# Nanobody swaps against a ParA family protein from Cyanophyceae

Target, a ParA family protein from Cyanophyceae: MIIAITALKGGVGKTTTAVHLAAYLQQKDQTLLIDADRNRSALIWAREEKLPFYVASQAGSTALIRKYPHIVVDTRAMPELDEFRDLAEGSDLLIIPTTPNHLDLDATLKAADQLAPSRLTTKFC

Starting nanobody (both chains numbered sequentially): QVQLVESGGGLVQPGRSLRLSCAASGYPFGFFIMAWYRQAPGKQRELVASILITHLYFYADSVKGRFTISRDNGKNTVYLQMNSLKPEDTAVYYCNVDGPEYWGQGTQVTVSS

Predicted complex (target, then binder):
Amino acid sequence: MIIAITALKGGVGKTTTAVHLAAYLQQKDQTLLIDADRNRSALIWAREEKLPFYVASQAGSTALIRKYPHIVVDTRAMPELDEFRDLAEGSDLLIIPTTPNHLDLDATLKAADQLAPSRLTTKFC
Amino acid sequence: QVQLVESGGGLVQPGRSLRLSCAASGYPFGFFIMAWYRQAPGKQRELVASILITHLYFYADSVKGRFTISRDNGKNTVYLQMNSLKPEDTAVYYCNVDGPEYWGQGTQVTVSS
């Protein structure tokens, strides 16, 4: 299961959403968070705090991918249209948080639970 | 079984271009990550570029701006377009997919006057 997280603008809690989702999924099965964002926020977070799941750069993820049933990809904000299409087509779920104060973790977790029996392509949060 | 078929290596002059291809088969759902590594004589194998099934990509600093990785998910094929080749790019280039066990046999790239 591959879940990608992007945003239409900065400052909307994209990396926070990725970290919280990965923590939730880790309670279900082994979870890898891939930090694919240029600012490396998820890698910095993992270095400074103990997280219950593994965090890797894209470079470091190649050898690890088969060990993890759950993969969360923290992508850059403001993707171009073709990047957005590729994210949606390549992932089982694409999550797009719109505000940090309006981020509904319950809606995100409900979408992840739905992926256990079936697949969804794109969700706005 | 996973099979990797590499092509496109050769001998070229500095400043020229080559395009590497690697067709992967034997896995019905496609590969999450496809990568190019290289190994120069007497050196450790290093990651050159990788690309996820979502087309998110990574480049080593030594090739950024000169090399372009791409993939065709329908064909399970990864490409490496190598422009502005330098003598220091001389190496055996290896295709790798979804873990440490699946490697191509390598293709030689030699950049020399």

All structures and outcomes here were computed, and none was measured in an experiment.

## CDR2 and CDR3 against the target's helices

S50T+L56G was expected to hurt relative to the starting design. In CDR2, S50 had hydrogen bonded to target Q58, while L56 bonded to the same residue through its backbone and rested against target T75 and L87. The mutant could not be placed reliably on the target. Glycine removes a hydrophobic side chain and loosens the backbone, a plausible cost, but the two swaps were not separated.

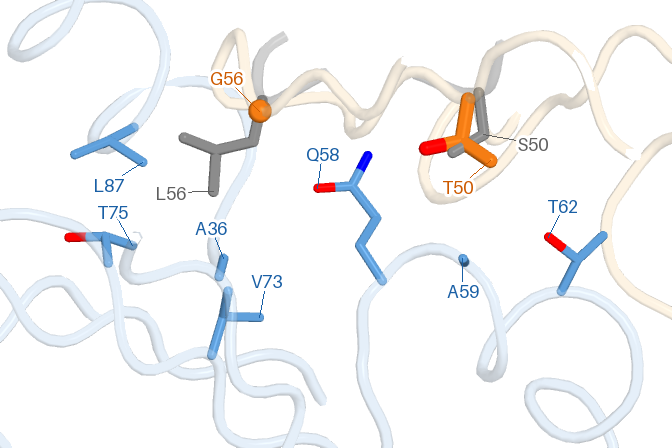
S50T+L56G laid onto the earlier design's pose near target Q58, T75 and L87, with old side chains gray, new ones orange and target residues blue. Here and below, any dashes link polar atoms that lie close in one sampled model; the description keeps to bonds found in a majority of the models.

With D98P+Y102W in CDR3, predicted affinity fell. D98 had lain against target I65 and R66, and Y102 had both touched and hydrogen bonded to that arginine. No dependable binding mode emerged. Proline restricts the backbone and tryptophan lacks tyrosine's hydroxyl, so either could have been responsible.

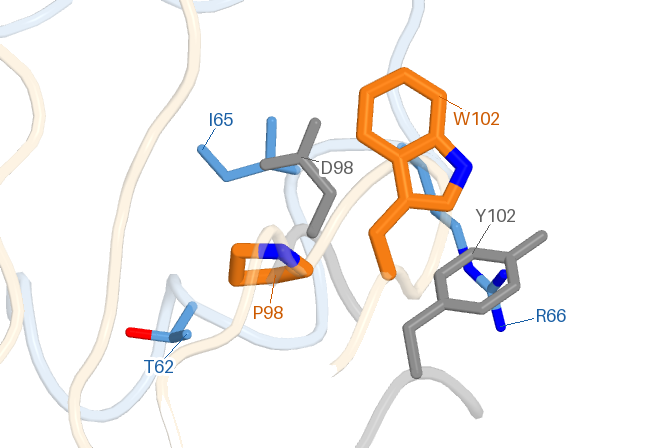
D98P+Y102W beside target T62, I65 and R66.

T54V was computed to be unfavorable. This CDR2 threonine had sat against target L87 and G90, and the model found no convincing position for the mutant. Valine has nearly the same shape, so the hydroxyl may have mattered, although the starting contacts did not show why.

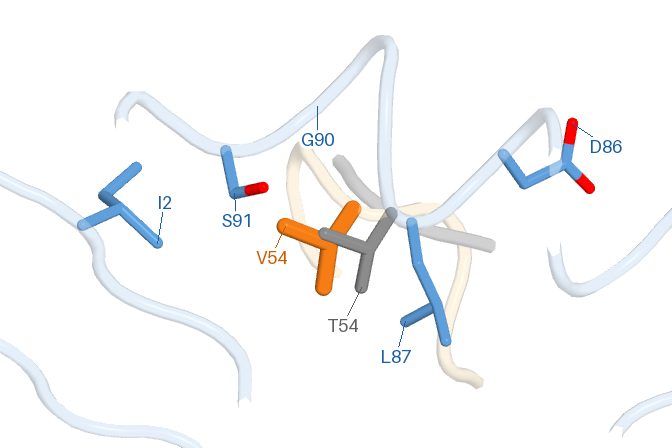
T54V near target D86, L87 and G90.

Next door, H55F weakened the modelled interaction. The histidine had leaned on target D86, and with phenylalanine the complex became uncertain. A ring with no polar atoms is probably a poorer neighbor for a carboxylate.

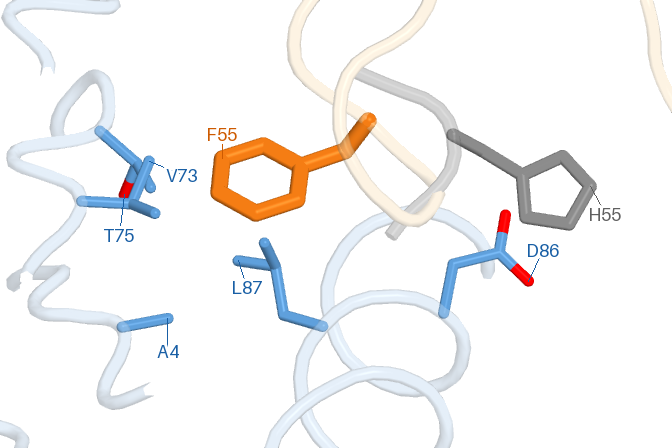
H55F laid onto the earlier design's pose, near target T75, D86 and L87.

## Around target Q58, T62 and A63

A35L, in CDR1, lowered predicted affinity. The alanine had only grazed target T62, and the mutant gave no trustworthy complex to inspect. Leucine may have been too bulky for the space.

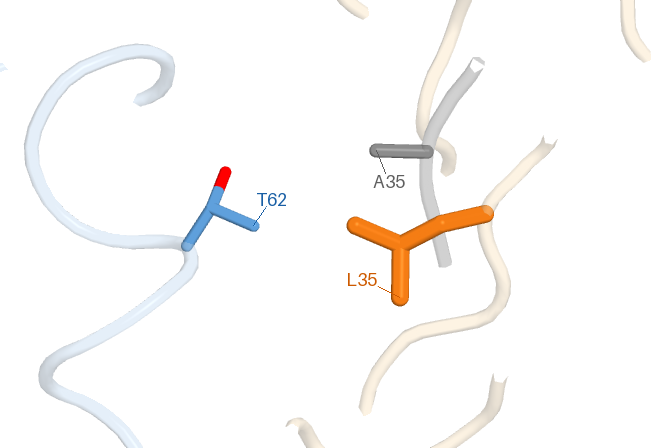
A35L beside target T62.

Y57T was expected to hurt. This CDR2 tyrosine had made only marginal contact with target Q58, yet its replacement left the binding mode unresolved. So light a contact did not explain the result, though the ring may have supported its own loop.

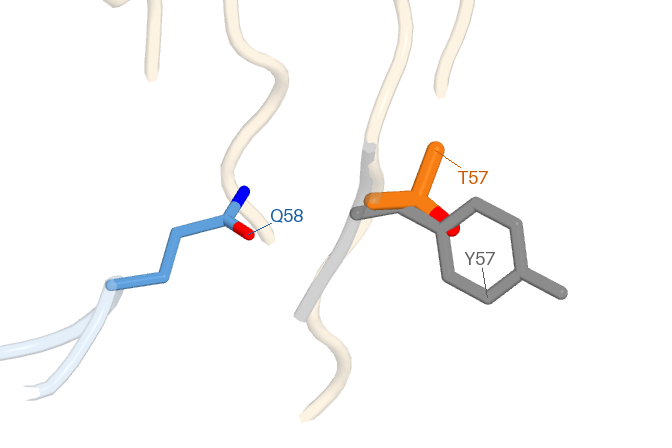
Y57T beside target Q58.

P100N strengthened the modelled interaction, and this mutant became the current lead. The CDR3 proline had rested on target A63, whereas asparagine merely brushed target R66. Binder L56 also lost its contact with target T75. The contacts offered no clear reason for the gain, but removing proline's constraint may have let the loop settle more comfortably.

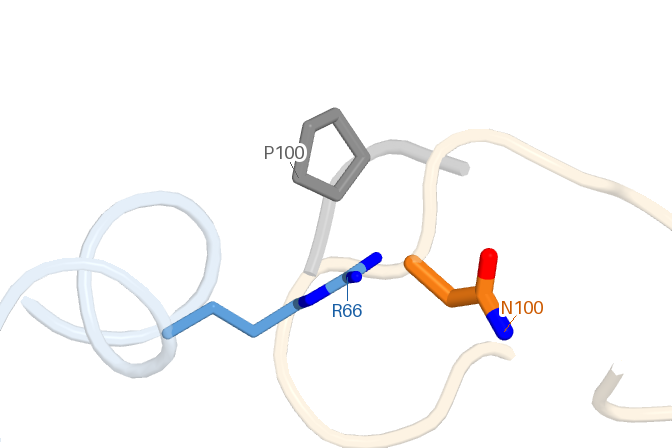
P100N near target R66, with the old binder laid onto the new pose.

## The CDR2 tip and neighboring hydrophobic contacts

I53F raised predicted affinity sharply and joined P100N in the current lead. Isoleucine had touched target G90, while phenylalanine covered both G90 and L87. Glycine leaves an open spot on a helix, and a flat ring is well suited to lying across it and the nearby leucine.

The surrounding contacts changed too. Binder T54 left target L87 and G90 and formed backbone and side-chain hydrogen bonds with target D86. Binder L56 gave up target L87, and binder F32 reached target V73. The gain probably came from this rearrangement as well as from the larger hydrophobic surface.

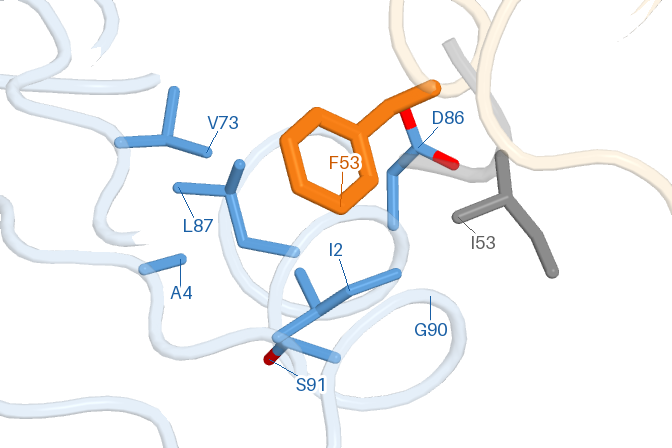
I53F among target V73, D86, L87, G90 and S91.

H55V was computed to be strongly unfavorable. In the current lead, H55 lay along target E83, D86 and L87 and bonded to D86 through both backbone and side chain. Valine touched the same three residues but made neither bond. Binder T54 lost its backbone bond to D86, and in CDR3, G99 lost its bond to target T62 and D98 its contact with target I65.

Binder F53 picked up target I2, A4 and S91, which did not compensate. Together with H55F, this suggested that position 55 needed a polar group facing the acidic helix.

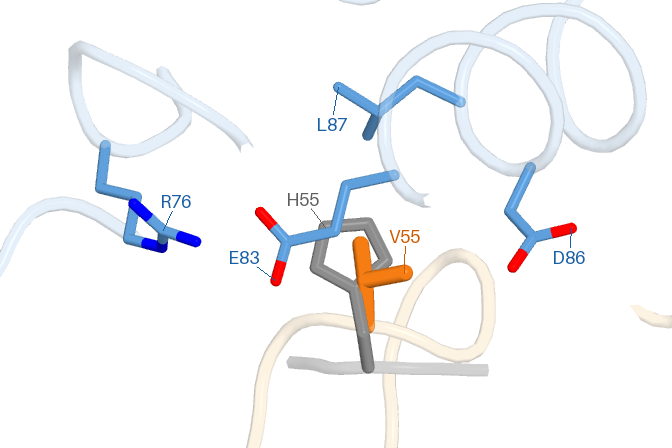
H55V against target E83, D86 and L87.

I33M+L56I was expected to help, and both swaps were carried into the current lead. In CDR1, methionine kept isoleucine's contacts with target T62 and I65. I56 likewise matched L56, which by then touched target T75 again and still made its backbone bond to target Q58.

The differences lay nearby. Framework Y37 went from resting on target T62 to hydrogen bonding with it, and framework L47 gained contact with T62. Binder F53 reached target S91, while binder F32 lost target I71. Reshaping two hydrophobic side chains may have improved the fit, but neither swap could be credited alone.

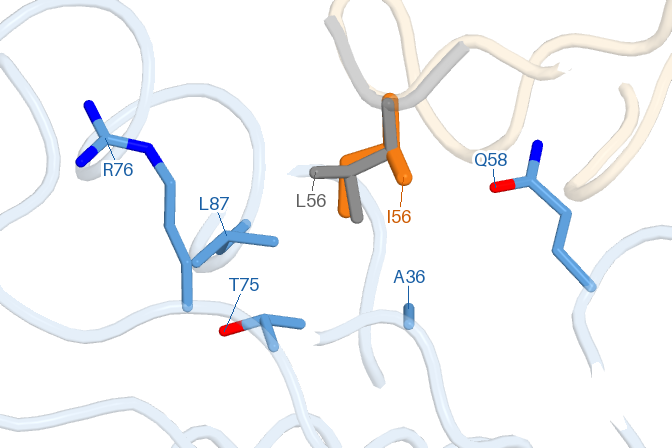
L56I near target Q58, T75 and L87.

## CDR1 side chains

Predicted affinity dropped with F32H. Phenylalanine had nestled among target I2, I34, I65 and V73, a hydrophobic patch formed by strands and a helix. Histidine retained only I2, probably because a smaller, polar ring suited that patch poorly. Binder Y37 also reverted from bonding with target T62 to simple contact, and binder M33 gained target Q58 as binder L52 lost it.

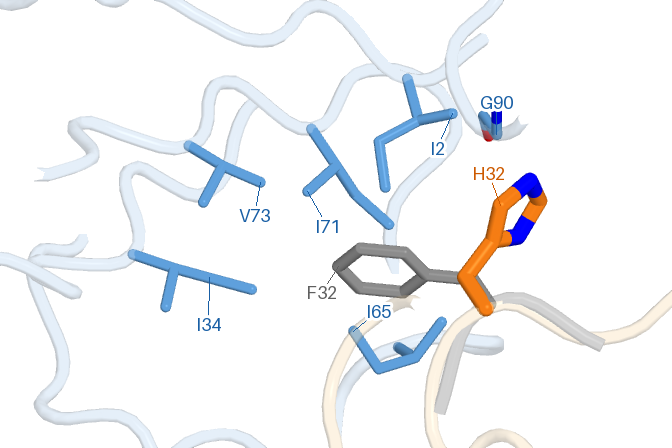
F32H among target I2, I34, I65 and V73.

F29E left the modelled interaction essentially unchanged and was not kept. Phenylalanine had just skimmed target R119, and glutamate made no consistent contact with the target. Having an opposite charge in the vicinity did not produce a stable salt bridge.

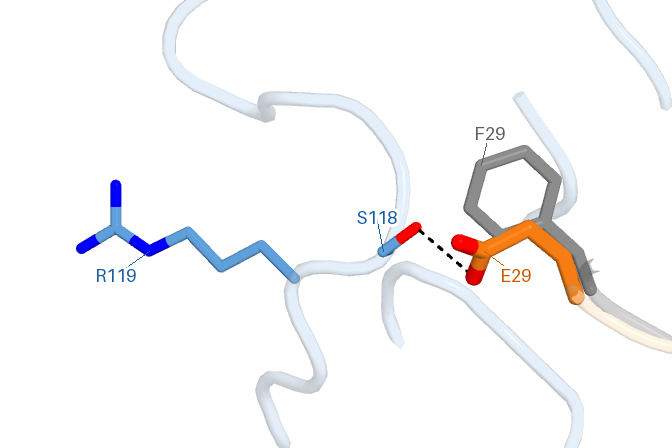
F29E near target S118 and R119.

## The polar anchors at target D86, R66 and Q58

T54D+H55F made the modelled interaction much weaker. T54 had hydrogen bonded to target D86, and aspartate instead put a negative charge close to that carboxylate. F55 kept histidine's contacts with target E83, D86 and L87 but lost its hydrogen bond. As with H55V, CDR3 lost the G99 bond to target T62 and the D98 contact with target I65. Repulsion and missing hydrogen bonds probably both contributed, in unknown proportions.

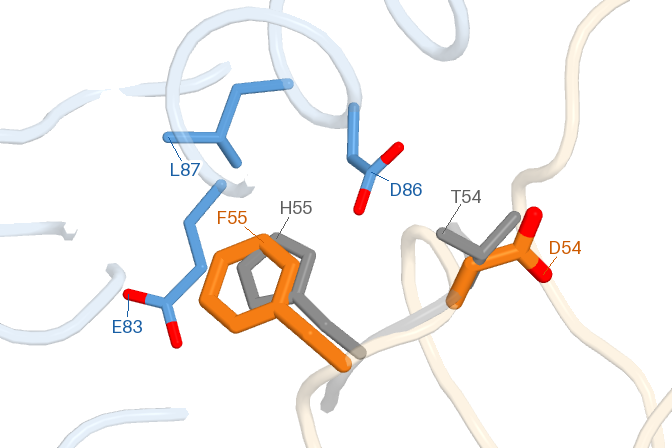
T54D+H55F facing target E83, D86 and L87.

L52V+D98S was expected to hurt badly. In CDR2, valine still touched target Q58, as leucine had. In CDR3, D98 had rested on target I65 and made a backbone-to-backbone bond with target R66, whereas serine only grazed these two and target T62. Binder E101 gained a salt bridge to R66 without rescuing the mutant. The loosened contact at position 98 was the more visible loss, but L52V could not be ruled out.

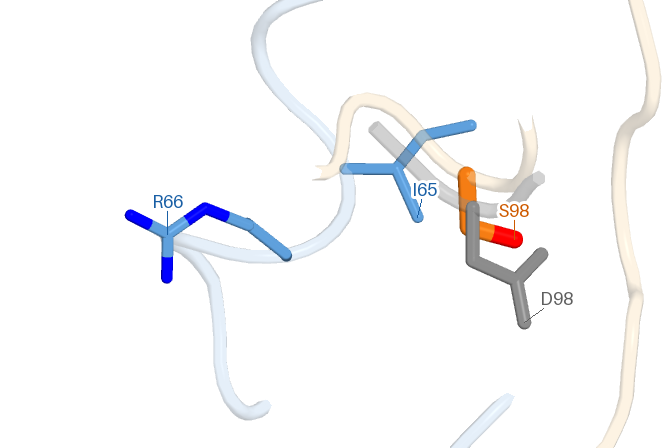
D98S beside target I65 and R66.

For F58V, predicted affinity fell steeply. Both side chains at this CDR2 position touched target Q58 and A59, although binder F53 lost its contact with target V73 in the mutant. Valine presumably covered less of the helix than the ring had, but the contacts only partly explained so large a drop.

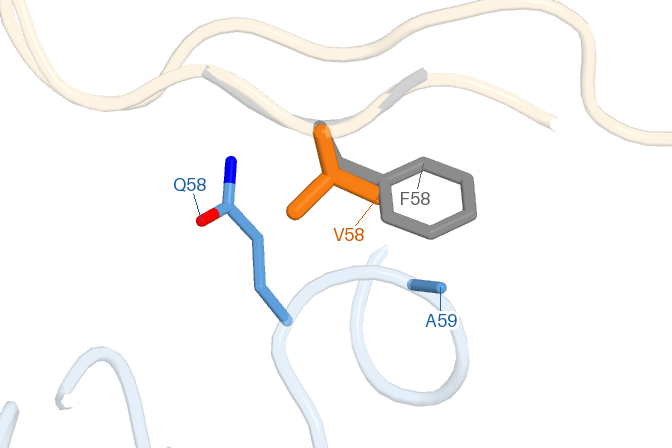
Binder swap F58V against target Q58 and A59.

I51E was computed to be highly unfavorable. Neither isoleucine nor glutamate did more than brush target Q58. Farther along CDR2, however, T54 lost its backbone bond to target D86, and both T54 and H55 lost their close packing against it. Position 51 usually points into a nanobody's core, so a charge there may have distorted the loop.

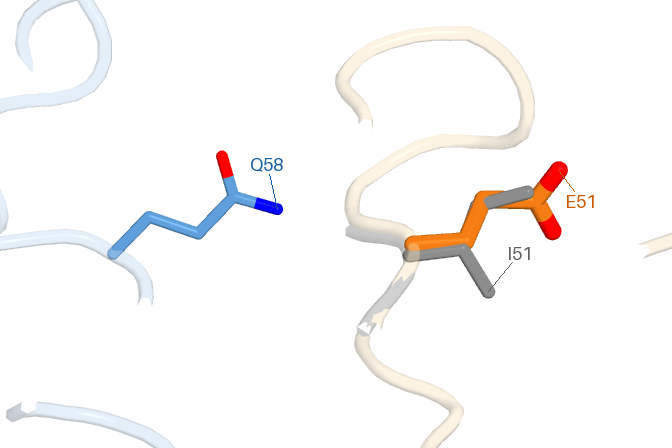
I51E near target Q58.

D98N was computed to be about neutral, and the current lead stayed as it was. Asparagine preserved the contact with target I65 and the backbone bond to target R66. Binder F32 regained target I71 and binder E101 formed a salt bridge with R66, with no clear net benefit. The negative charge at position 98 therefore appeared dispensable when the side chain's shape was retained.

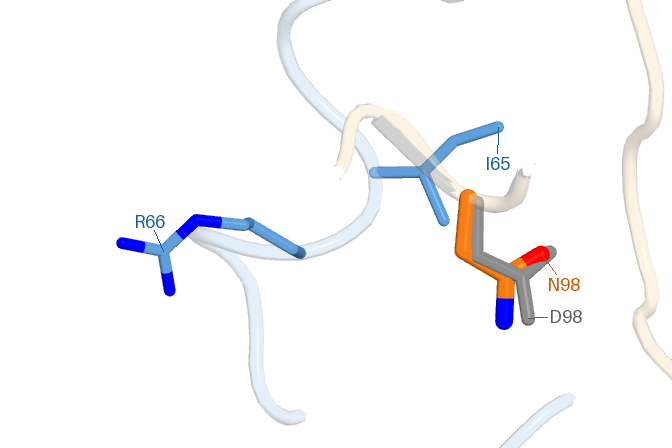
D98N beside target I65 and R66.

## The whole interface

The best design overall was I33M+I53F+L56I+P100N. Its interface was modelled with confidence, and its predicted affinity was far above that of the starting nanobody.

Final sequence: QVQLVESGGGLVQPGRSLRLSCAASGYPFGFFMMAWYRQAPGKQRELVASILFTHIYFYADSVKGRFTISRDNGKNTVYLQMNSLKPEDTAVYYCNVDGNEYWGQGTQVTVSS

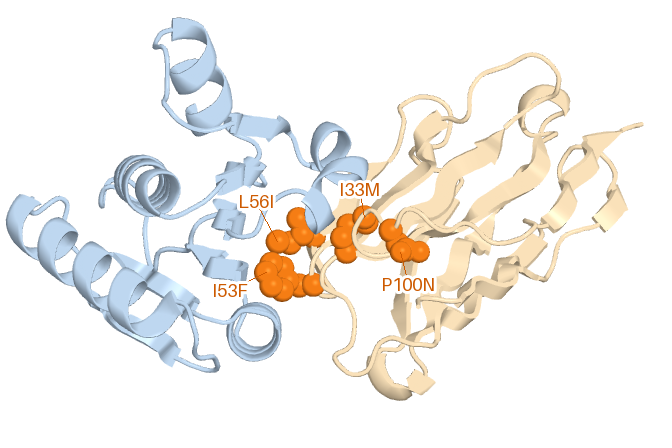
The final complex, with the target pale blue, the binder pale orange and side chains that differ from the start shown as orange spheres.

The predictions favored aromatic side chains at three binder positions: F32 in the patch of target I2, I34, I65 and V73, F53 across target V73, L87, G90 and S91, and F58 over target Q58 and A59. Hydrophobic M33 against target T62 and I65, and I56 against target T75, were favored as a pair.

At target D86, the predictions favored side chains able to donate hydrogen bonds, supplied by binder T54 and H55. Binder S50 and the I56 backbone bonded to target Q58, while binder Y37 and the G99 backbone bonded to target T62. In CDR3, aspartate or asparagine suited position 98 beside target I65 and R66, and asparagine was preferred to proline at 100.

The models argued against purely hydrophobic swaps at binder 54 or 55, a negative charge facing target D86, and smaller side chains at 32 or 58. They also favored leaving binder A35, I51 and Y57 alone, since the swaps tried there lowered predicted affinity even though those residues hardly touched the target.